The target is a bacterial acyl dehydratase, or possibly one domain of it. Its site centres on a strand running from K84 to N89 and the charged loop R90, E91, R92 that follows. Other strands contribute K106, E120, W122 and L133 to S135, with H130 in a nearby loop and G61 and P62 in a helix.

Target sequence: MGAKQIYFEDVNVGDEVPSMVKNPTRAQLFMYSAITWNVHRIHYDRDYAKLEEHPDVLVHGPLQGAFLGQYMTDWIGPEGTLKKIVWSNRERSFADEPYIMKGRIKDKRSEKGVNMVDCEIWGENKDGEHLALGSATVVLPSRGK

The binder is an antibody Fv, starting from this design: VH: QVQLVQSGAEVKKPGSSVKVSCKASGGIFRIYELSWVRQAPGQGLEWMGWIILVPRKTNYAQKFQGRVIITADESSNTAYMELNSLKSEDTAVYYCAKRPDDPQSLDGSPDPGGLDIWGQGTMVTVSS VL: DIVLTQTPLSLPVSLGDQASISCRSSQSLRKYGGDNRLHWYLQKPGQSPKLLIYKGSNRVSGVPDRFSGSGSGTDFTLKISRVEAEDLGVYFCSQDLRNQPPTFGAGTKLELK

Computed backbone of the complex, before any changes:
Amino acid sequence: MGAKQIYFEDVNVGDEVPSMVKNPTRAQLFMYSAITWNVHRIHYDRDYAKLEEHPDVLVHGPLQGAFLGQYMTDWIGPEGTLKKIVWSNRERSFADEPYIMKGRIKDKRSEKGVNMVDCEIWGENKDGEHLALGSATVVLPSRGK
Amino acid sequence: QVQLVQSGAEVKKPGSSVKVSCKASGGIFRIYELSWVRQAPGQGLEWMGWIILVPRKTNYAQKFQGRVIITADESSNTAYMELNSLKSEDTAVYYCAKRPDDPQSLDGSPDPGGLDIWGQGTMVTVSS
Amino acid sequence: DIVLTQTPLSLPVSLGDQASISCRSSQSLRKYGGDNRLHWYLQKPGQSPKLLIYKGSNRVSGVPDRFSGSGSGTDFTLKISRVEAEDLGVYFCSQDLRNQPPTFGAGTKLELK
């Protein structure tokens, strides 16, 4: 539940960002393909995915990025802003398997009244293999305003 | 463009240690995967290990486990390889090299593979 | 560990010749999606290795089309359709299946007759 607001004063370098888990289903991947016009059958057609030697249908690359983006925006709360996010895909992710996101605070700084926090972020599967690696910059409010 | 620039040649005595640096520029260092590879004179290439920074993790070849330490300093965009208890057979050129990024995979596939950017190499000579 | 065996170890050529270099793996290098995790490098004298071909057959941007890679599974070939002076050096194959240590072939020296 991402209703809670965190403030610049609430985080310290080295703190872990609370984990978030996504559990994409084949139906969700099908719908994502439909709304993004990504028609590659490996994302929603299990028989075709197996023909291409995948064990199941694959989570889209951009959807993995969207998961990481949501991870940040849910964590920072409604008054926070996701200023920058970059990621690199490392392993395939599949339907009906958990996409586990984790993060750590790497830096915090305040410049001209803008409170920025840099995070390292990543996705793991259930076996601890890295699905994606990334970095994000978020802007957080101060309690005193 | 990404570049990797390594520290200069070193001459070492047996039993000592060497620490080779690899400074990166032109990309986002914290998401790199960097490998260290060595090449003894007249011989082939030998992988020593890699490091990733997010999360911080290393993986070492069995042959070097216990003698090699790979680190990185994000503030200076520099990776390091330290090889301890040097022997004459450790005389080699040591390279740092970067795995290609997977910048825009629509299908979520793994990166292209291989090592696409190499440092210029650092000659380490171990002589008594 | 996966052993990569290159043949020949030395390949004397004249400029303009076609050249062919083989790399045989002790295990299949095939991974999800039919990817063949076999890569080719050229190392010119006094230089670092340079990636030419990744995943069996894909040329790196800027690599001339006279270079081609083929093969799958355990048997791979690098071909140069017309050798130029800048192509001379040592060619290495390499694998990076990721579930075990990456390894390199012993190299093939492409040299003038």

Numbering is sequential along each chain. Antibody residues carry the prefix VH or VL, and residues without one belong to the target. All structures are computed rather than measured, and each effect reflects how the predicted interface scores. Every mutant is made from, and compared with, the best design so far, called the template.

VH Q104F alters a CDR-H3 glutamine that has no steady contact with the target. Predicted binding is essentially unchanged. The phenylalanine rests against W87, but this added contact brings no evident gain, and the mutation is not kept.

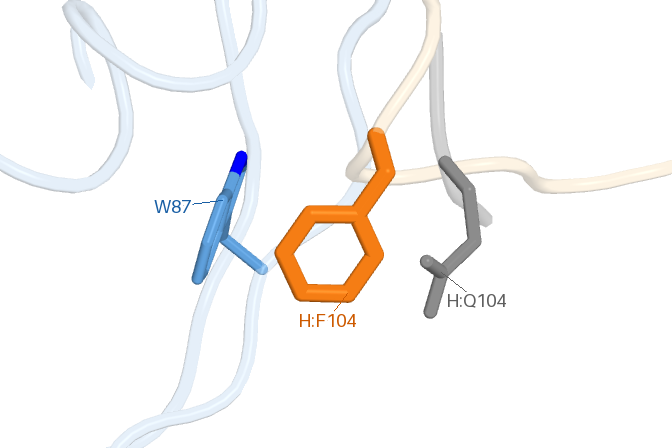
VH Q104F beside W87, with the old side chain in gray, the new one in orange and target residues in blue. Throughout, dashed lines are the polar contacts of just the one model drawn; the description keeps to bonds found in a majority of the models.

In VH I31Y+D111E, the original CDR-H1 isoleucine packs on G134 and makes a backbone hydrogen bond to R90, while the CDR-H3 aspartate only grazes R90. The mutant is a poorer predicted binder and has no reliable pose. Tyrosine may be too bulky to lie against the strands, though either mutation could be responsible.

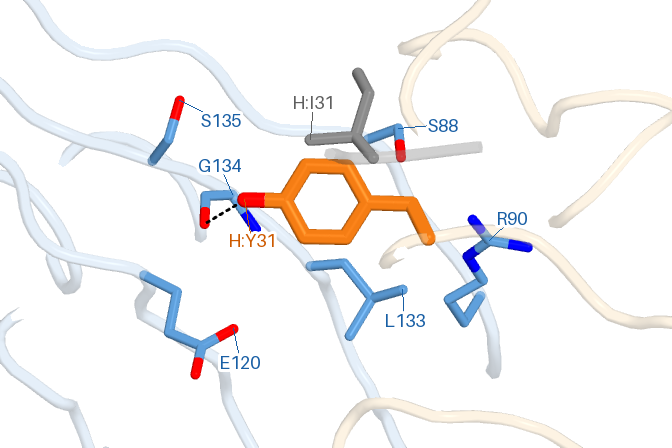
VH I31Y with S88, R90, E120 and L133 to S135.

VH P100E+S105L changes two CDR-H3 residues with faint contacts, the proline to R90 and the serine to G61, P62 and N89. It scores below the template. No dependable pose emerges, and so little direct contact is at stake that altered loop shape or crowding is a plausible cause.

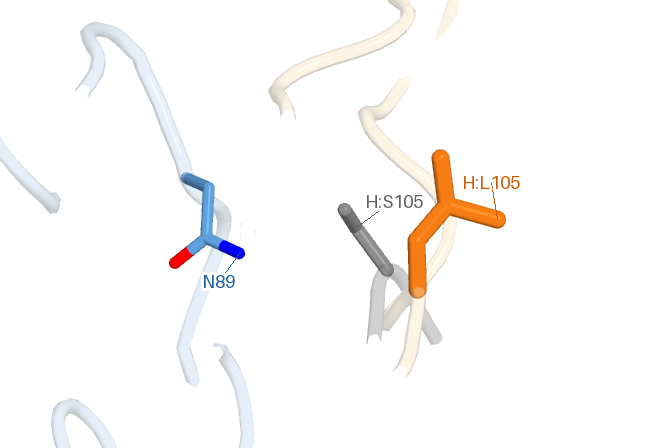
VH S105L near N89.

VH P110G+VL R30V replaces a CDR-H3 proline lying against R92 and a CDR-L1 arginine salt-bridged to E53. The pair is predicted to weaken binding. The complex is too uncertain to read, although valine cannot form the salt bridge and glycine may loosen the loop.

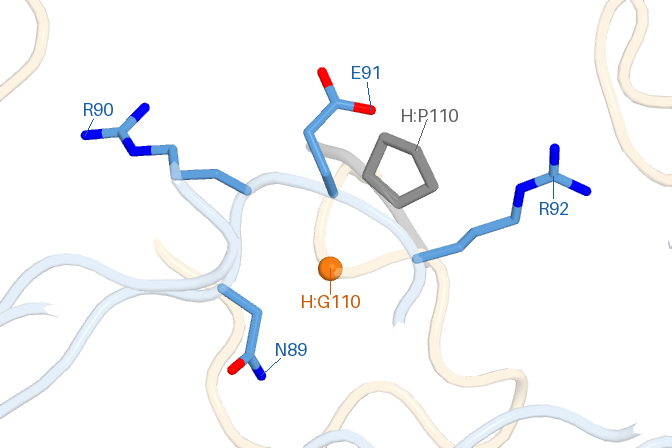
VH P110G with N89 to R92.

VH P110Q changes the same proline on R92 by itself, and scores about level with the template. The glutamine merely brushes N89, while VL K31, VL Y32 and VL D35 lose contacts with E91, P55 and R92 respectively. The contacts do not explain why these losses cost so little. The starting design remains the template.

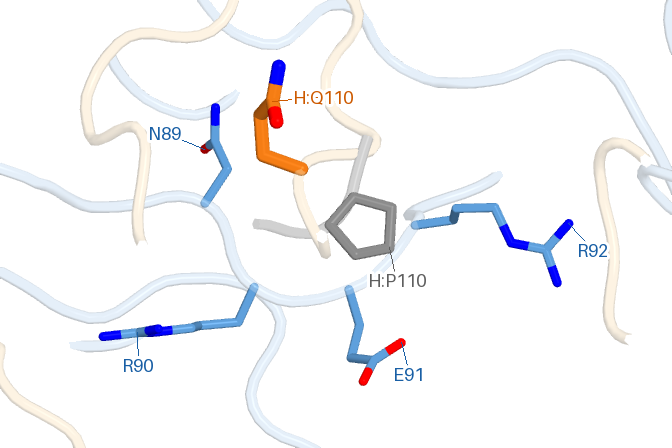
VH P110Q with N89 to R92.

VH I31L exchanges the isoleucine on G134 for its isomer. This is predicted to improve binding, and the mutant becomes the template. Leucine keeps the backbone bond to R90 and packs on V86 and L133 as well as G134, although VH V54 loses touch with I121. Branching one carbon farther from the backbone probably lets it spread across this nonpolar patch.

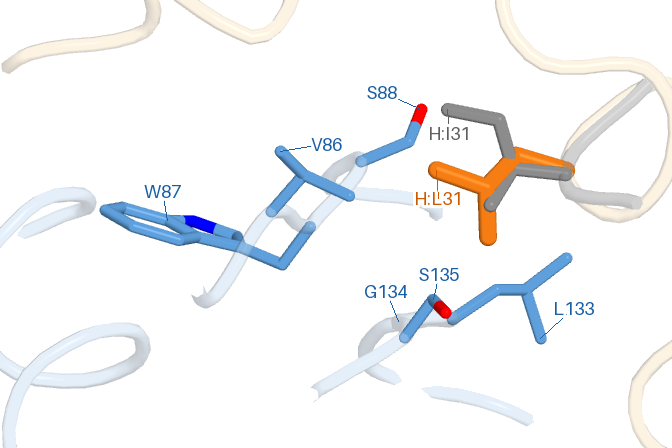
VH I31L with V86 to S88 and L133 to S135.

VH L31T puts a threonine where leucine covers V86, L133 and G134. The result is a much poorer predicted binder, with no well-defined pose. Threonine is shorter and partly polar, so it presumably cannot span the patch.

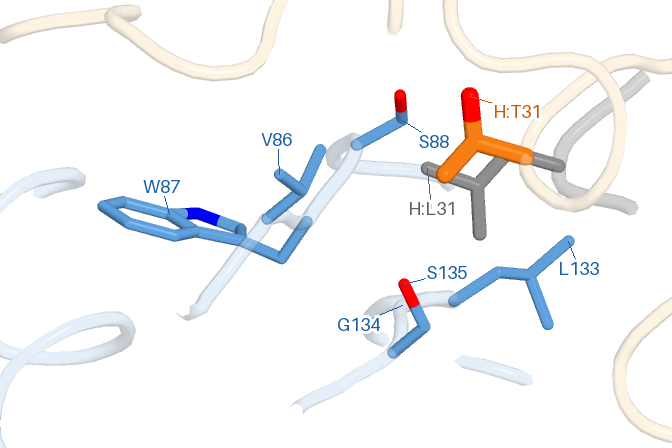
VH L31T with V86 to S88 and L133 to S135.

VH I52L+P103Q involves a CDR-H2 isoleucine just reaching H130 and a CDR-H3 proline just reaching W87 and N89. Together the mutations are predicted to impair binding. The new contacts are also faint, leucine with R90 and glutamine with V86 and W87. R90 trades a salt bridge with VH D111 for one with VH E33, and VL Y32 leaves F94, so the cost may be indirect.

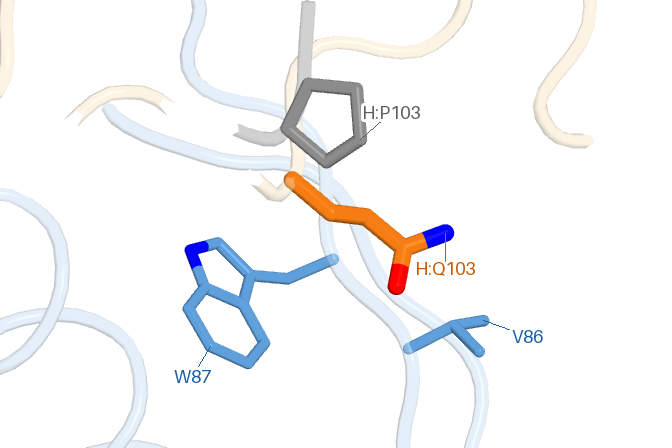
VH P103Q near V86 and W87.

VH L31E places a carboxylate at the position that packs on V86, L133 and G134. It scores far below the template. The glutamate finds no steady contact, VH I28 leaves V86 and VH D111 loses R90, though VH S105 gains a backbone hydrogen bond to N89. The patch likely offers nothing to repay stripping water from a charge.

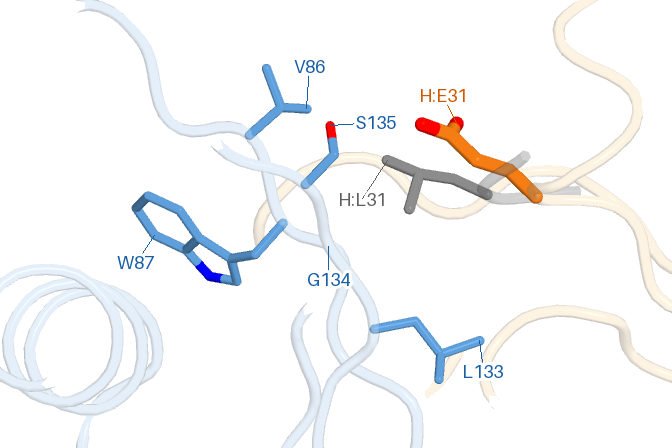
VH L31E with V86, W87 and L133 to S135.

VH P103L+D111Y+VL K31H replaces the proline near W87 and N89, the aspartate paired with R90 and a CDR-L1 lysine paired with E91. Predicted binding weakens sharply. The pose shifts, with the tyrosine on V86, the leucine skimming V86 to S88 and the histidine making no lasting contact. VH V54 also moves off E120 and W122. Losing both salt bridges may unseat the Fv, but the mutations cannot be judged separately.

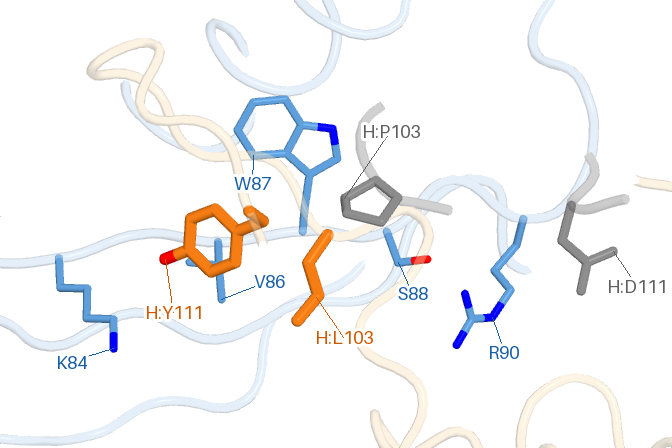
VH P103L and VH D111Y with K84, V86 to S88 and R90.

In VH I52Y+D102Y+L106I, the old isoleucine grazes H130, the aspartate grazes S88 and N89, and the leucine packs on P62 while its backbone bonds to that of G61. This mutant is a far poorer predicted binder. Both tyrosines pack and hydrogen-bond, VH Y52 with H130 and VH Y102 with R90. However, VH I106 keeps only the backbone bond, and VH V54 loses W122. The new contacts may come at the expense of the existing fit.

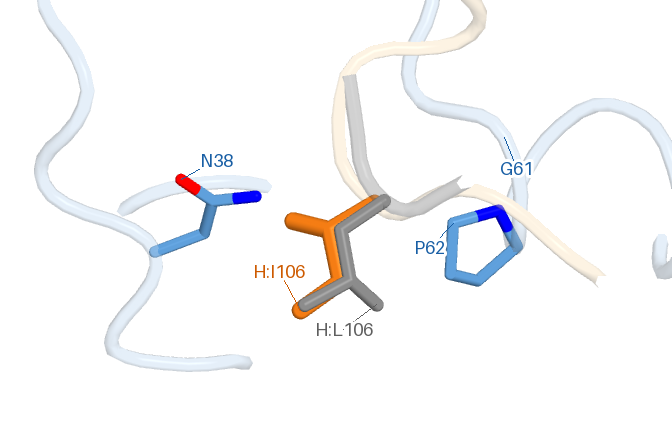
VH L106I with N38, G61 and P62.

VH P55H+D102G+VL Y32S changes a CDR-H2 proline on W122 and H130, the aspartate near S88 and N89, and a CDR-L1 tyrosine on P55, R92 and F94. A large loss of binding is predicted, and the pose is unresolved. Removing the tyrosine's broad packing surface is one possible cause, but the other mutations may contribute.

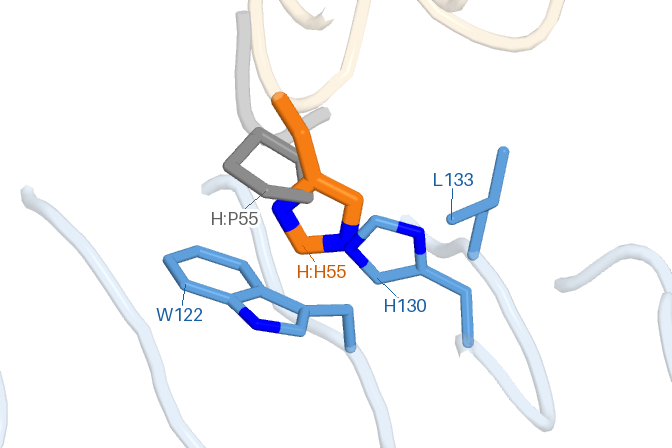
VH P55H, laid onto the template's pose, with W122, H130 and L133.

VL Y32Q changes only the tyrosine that lies on P55, R92 and F94. It scores far below the template. Glutamine retains just a light touch on R92, suggesting that this template depends on the ring's packing.

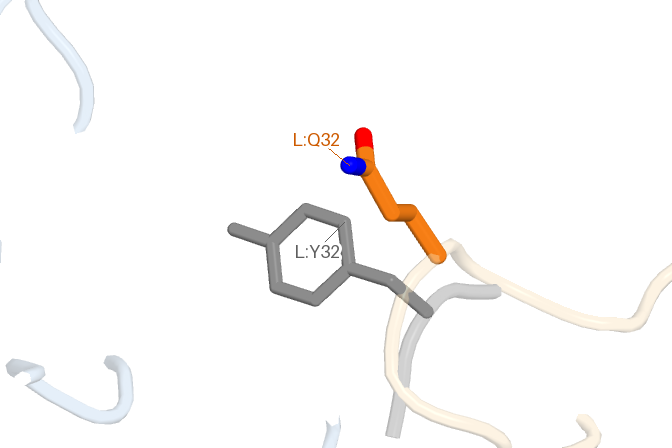
VL Y32Q, with the old binder laid onto the new pose and no target residue close enough to draw.

VH S109E+VL Y32K pairs another change of that tyrosine with one at a CDR-H3 serine lightly touching N89 and R92. The mutant is predicted to impair binding. Lysine hardly reaches R92, and the glutamate hydrogen-bonds to H54 but sits near E52. VH R56 also approaches K106. Lost ring packing and like-charge repulsion could both contribute.

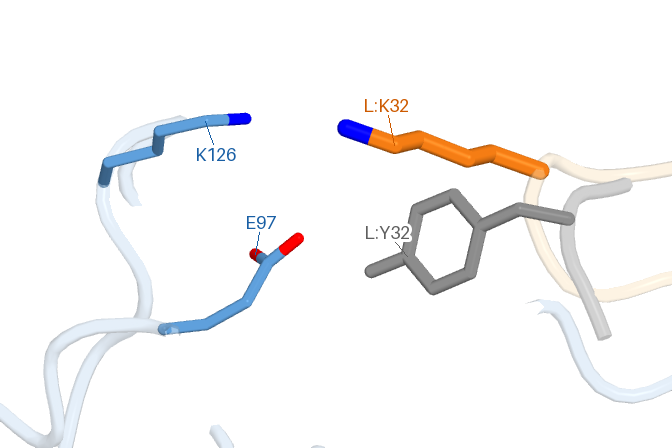
VL Y32K, with the old binder laid onto the new pose, near E97 and K126.

VH P55L+S105G alters the proline on W122 and H130 and the serine at the margin of G61, P62 and N89. It is a better predicted binder and becomes the template. The leucine keeps both proline contacts and adds L133, while the glycine touches only lightly. VH V54 moves from W122 to L133 and VH E33 pairs with R90, although the backbone bonds to R90 and G61 disappear. Fuller nonpolar cover of L133 is a likely benefit, but glycine may also help by freeing CDR-H3.

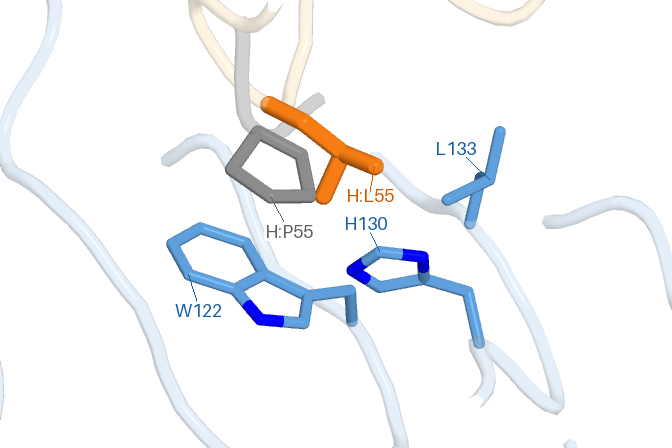
VH P55L with W122, H130 and L133.

VH D111Y+P112R+VL Y32N replaces an aspartate now close to the like-charged E91, a CDR-H3 proline without steady contact, and the tyrosine that packs on P55, R92 and F94 and hydrogen-bonds to E91. The combination is predicted to strengthen binding and is kept. VH Y111 packs on R92, the arginine has no lasting partner, and the asparagine just reaches D127. VH L31 and VH D101 gain contacts with S88. The new tyrosine may relieve repulsion and take over on R92 from the old one, which would explain why VL Y32 can now be spared. No mutant isolates these effects.

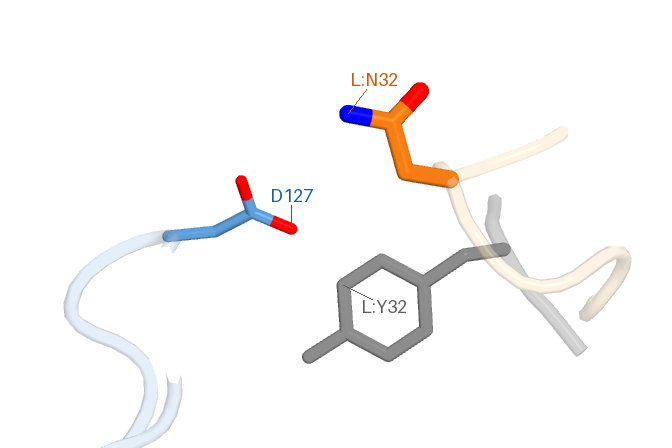
VL Y32N, with the old binder laid onto the new pose, near D127.

This mutant is the best design overall, carrying VH I31L+P55L+S105G+D111Y+P112R and VL Y32N. It scores far above the starting design, and its interface is predicted with confidence.

Final sequence: VH: QVQLVQSGAEVKKPGSSVKVSCKASGGIFRLYELSWVRQAPGQGLEWMGWIILVLRKTNYAQKFQGRVIITADESSNTAYMELNSLKSEDTAVYYCAKRPDDPQGLDGSPYRGGLDIWGQGTMVTVSS VL: DIVLTQTPLSLPVSLGDQASISCRSSQSLRKNGGDNRLHWYLQKPGQSPKLLIYKGSNRVSGVPDRFSGSGSGTDFTLKISRVEAEDLGVYFCSQDLRNQPPTFGAGTKLELK

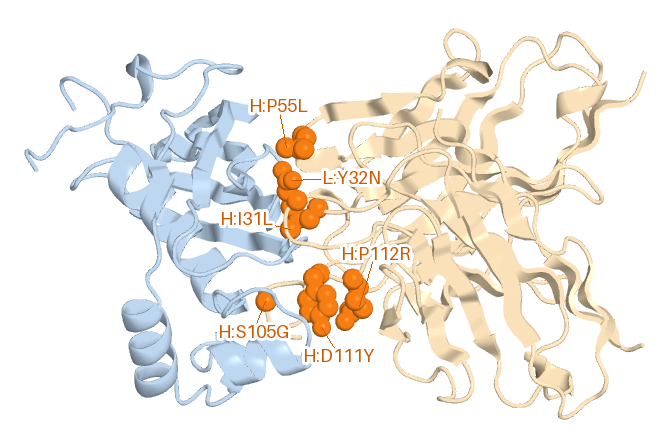
The final complex, with the target in pale blue, the binder in pale orange and side chains that differ from the start as orange spheres.

For this target, the predictions favor aliphatic side chains over the strands. The clearest case is leucine at VH 31, covering V86 to S88, L133 and G134. Threonine and glutamate are to be avoided there, and tyrosine is doubtful. Leucine at VH 55 suits W122, H130 and L133, with VH V54 beside it, though its benefit is seen only together with glycine at VH 105.

Around this core, the best model uses hydrogen bonds from VH D101, VH D102 and VH Q104 to the stretch from W87 to N89. It also matches charges, setting VH E33 against R90, VL D35 against R92, and VH R99, VL K31, VL R37 and VL K55 against E91. Farther out, VH R56 meets E120 and VH E74 meets K106. The predictions appear to favor an aromatic ring on R92, from either VL 32 or VH 111, and argue against giving up the first without supplying the second. Extra aromatic contacts elsewhere bring no predicted gain in these mutants.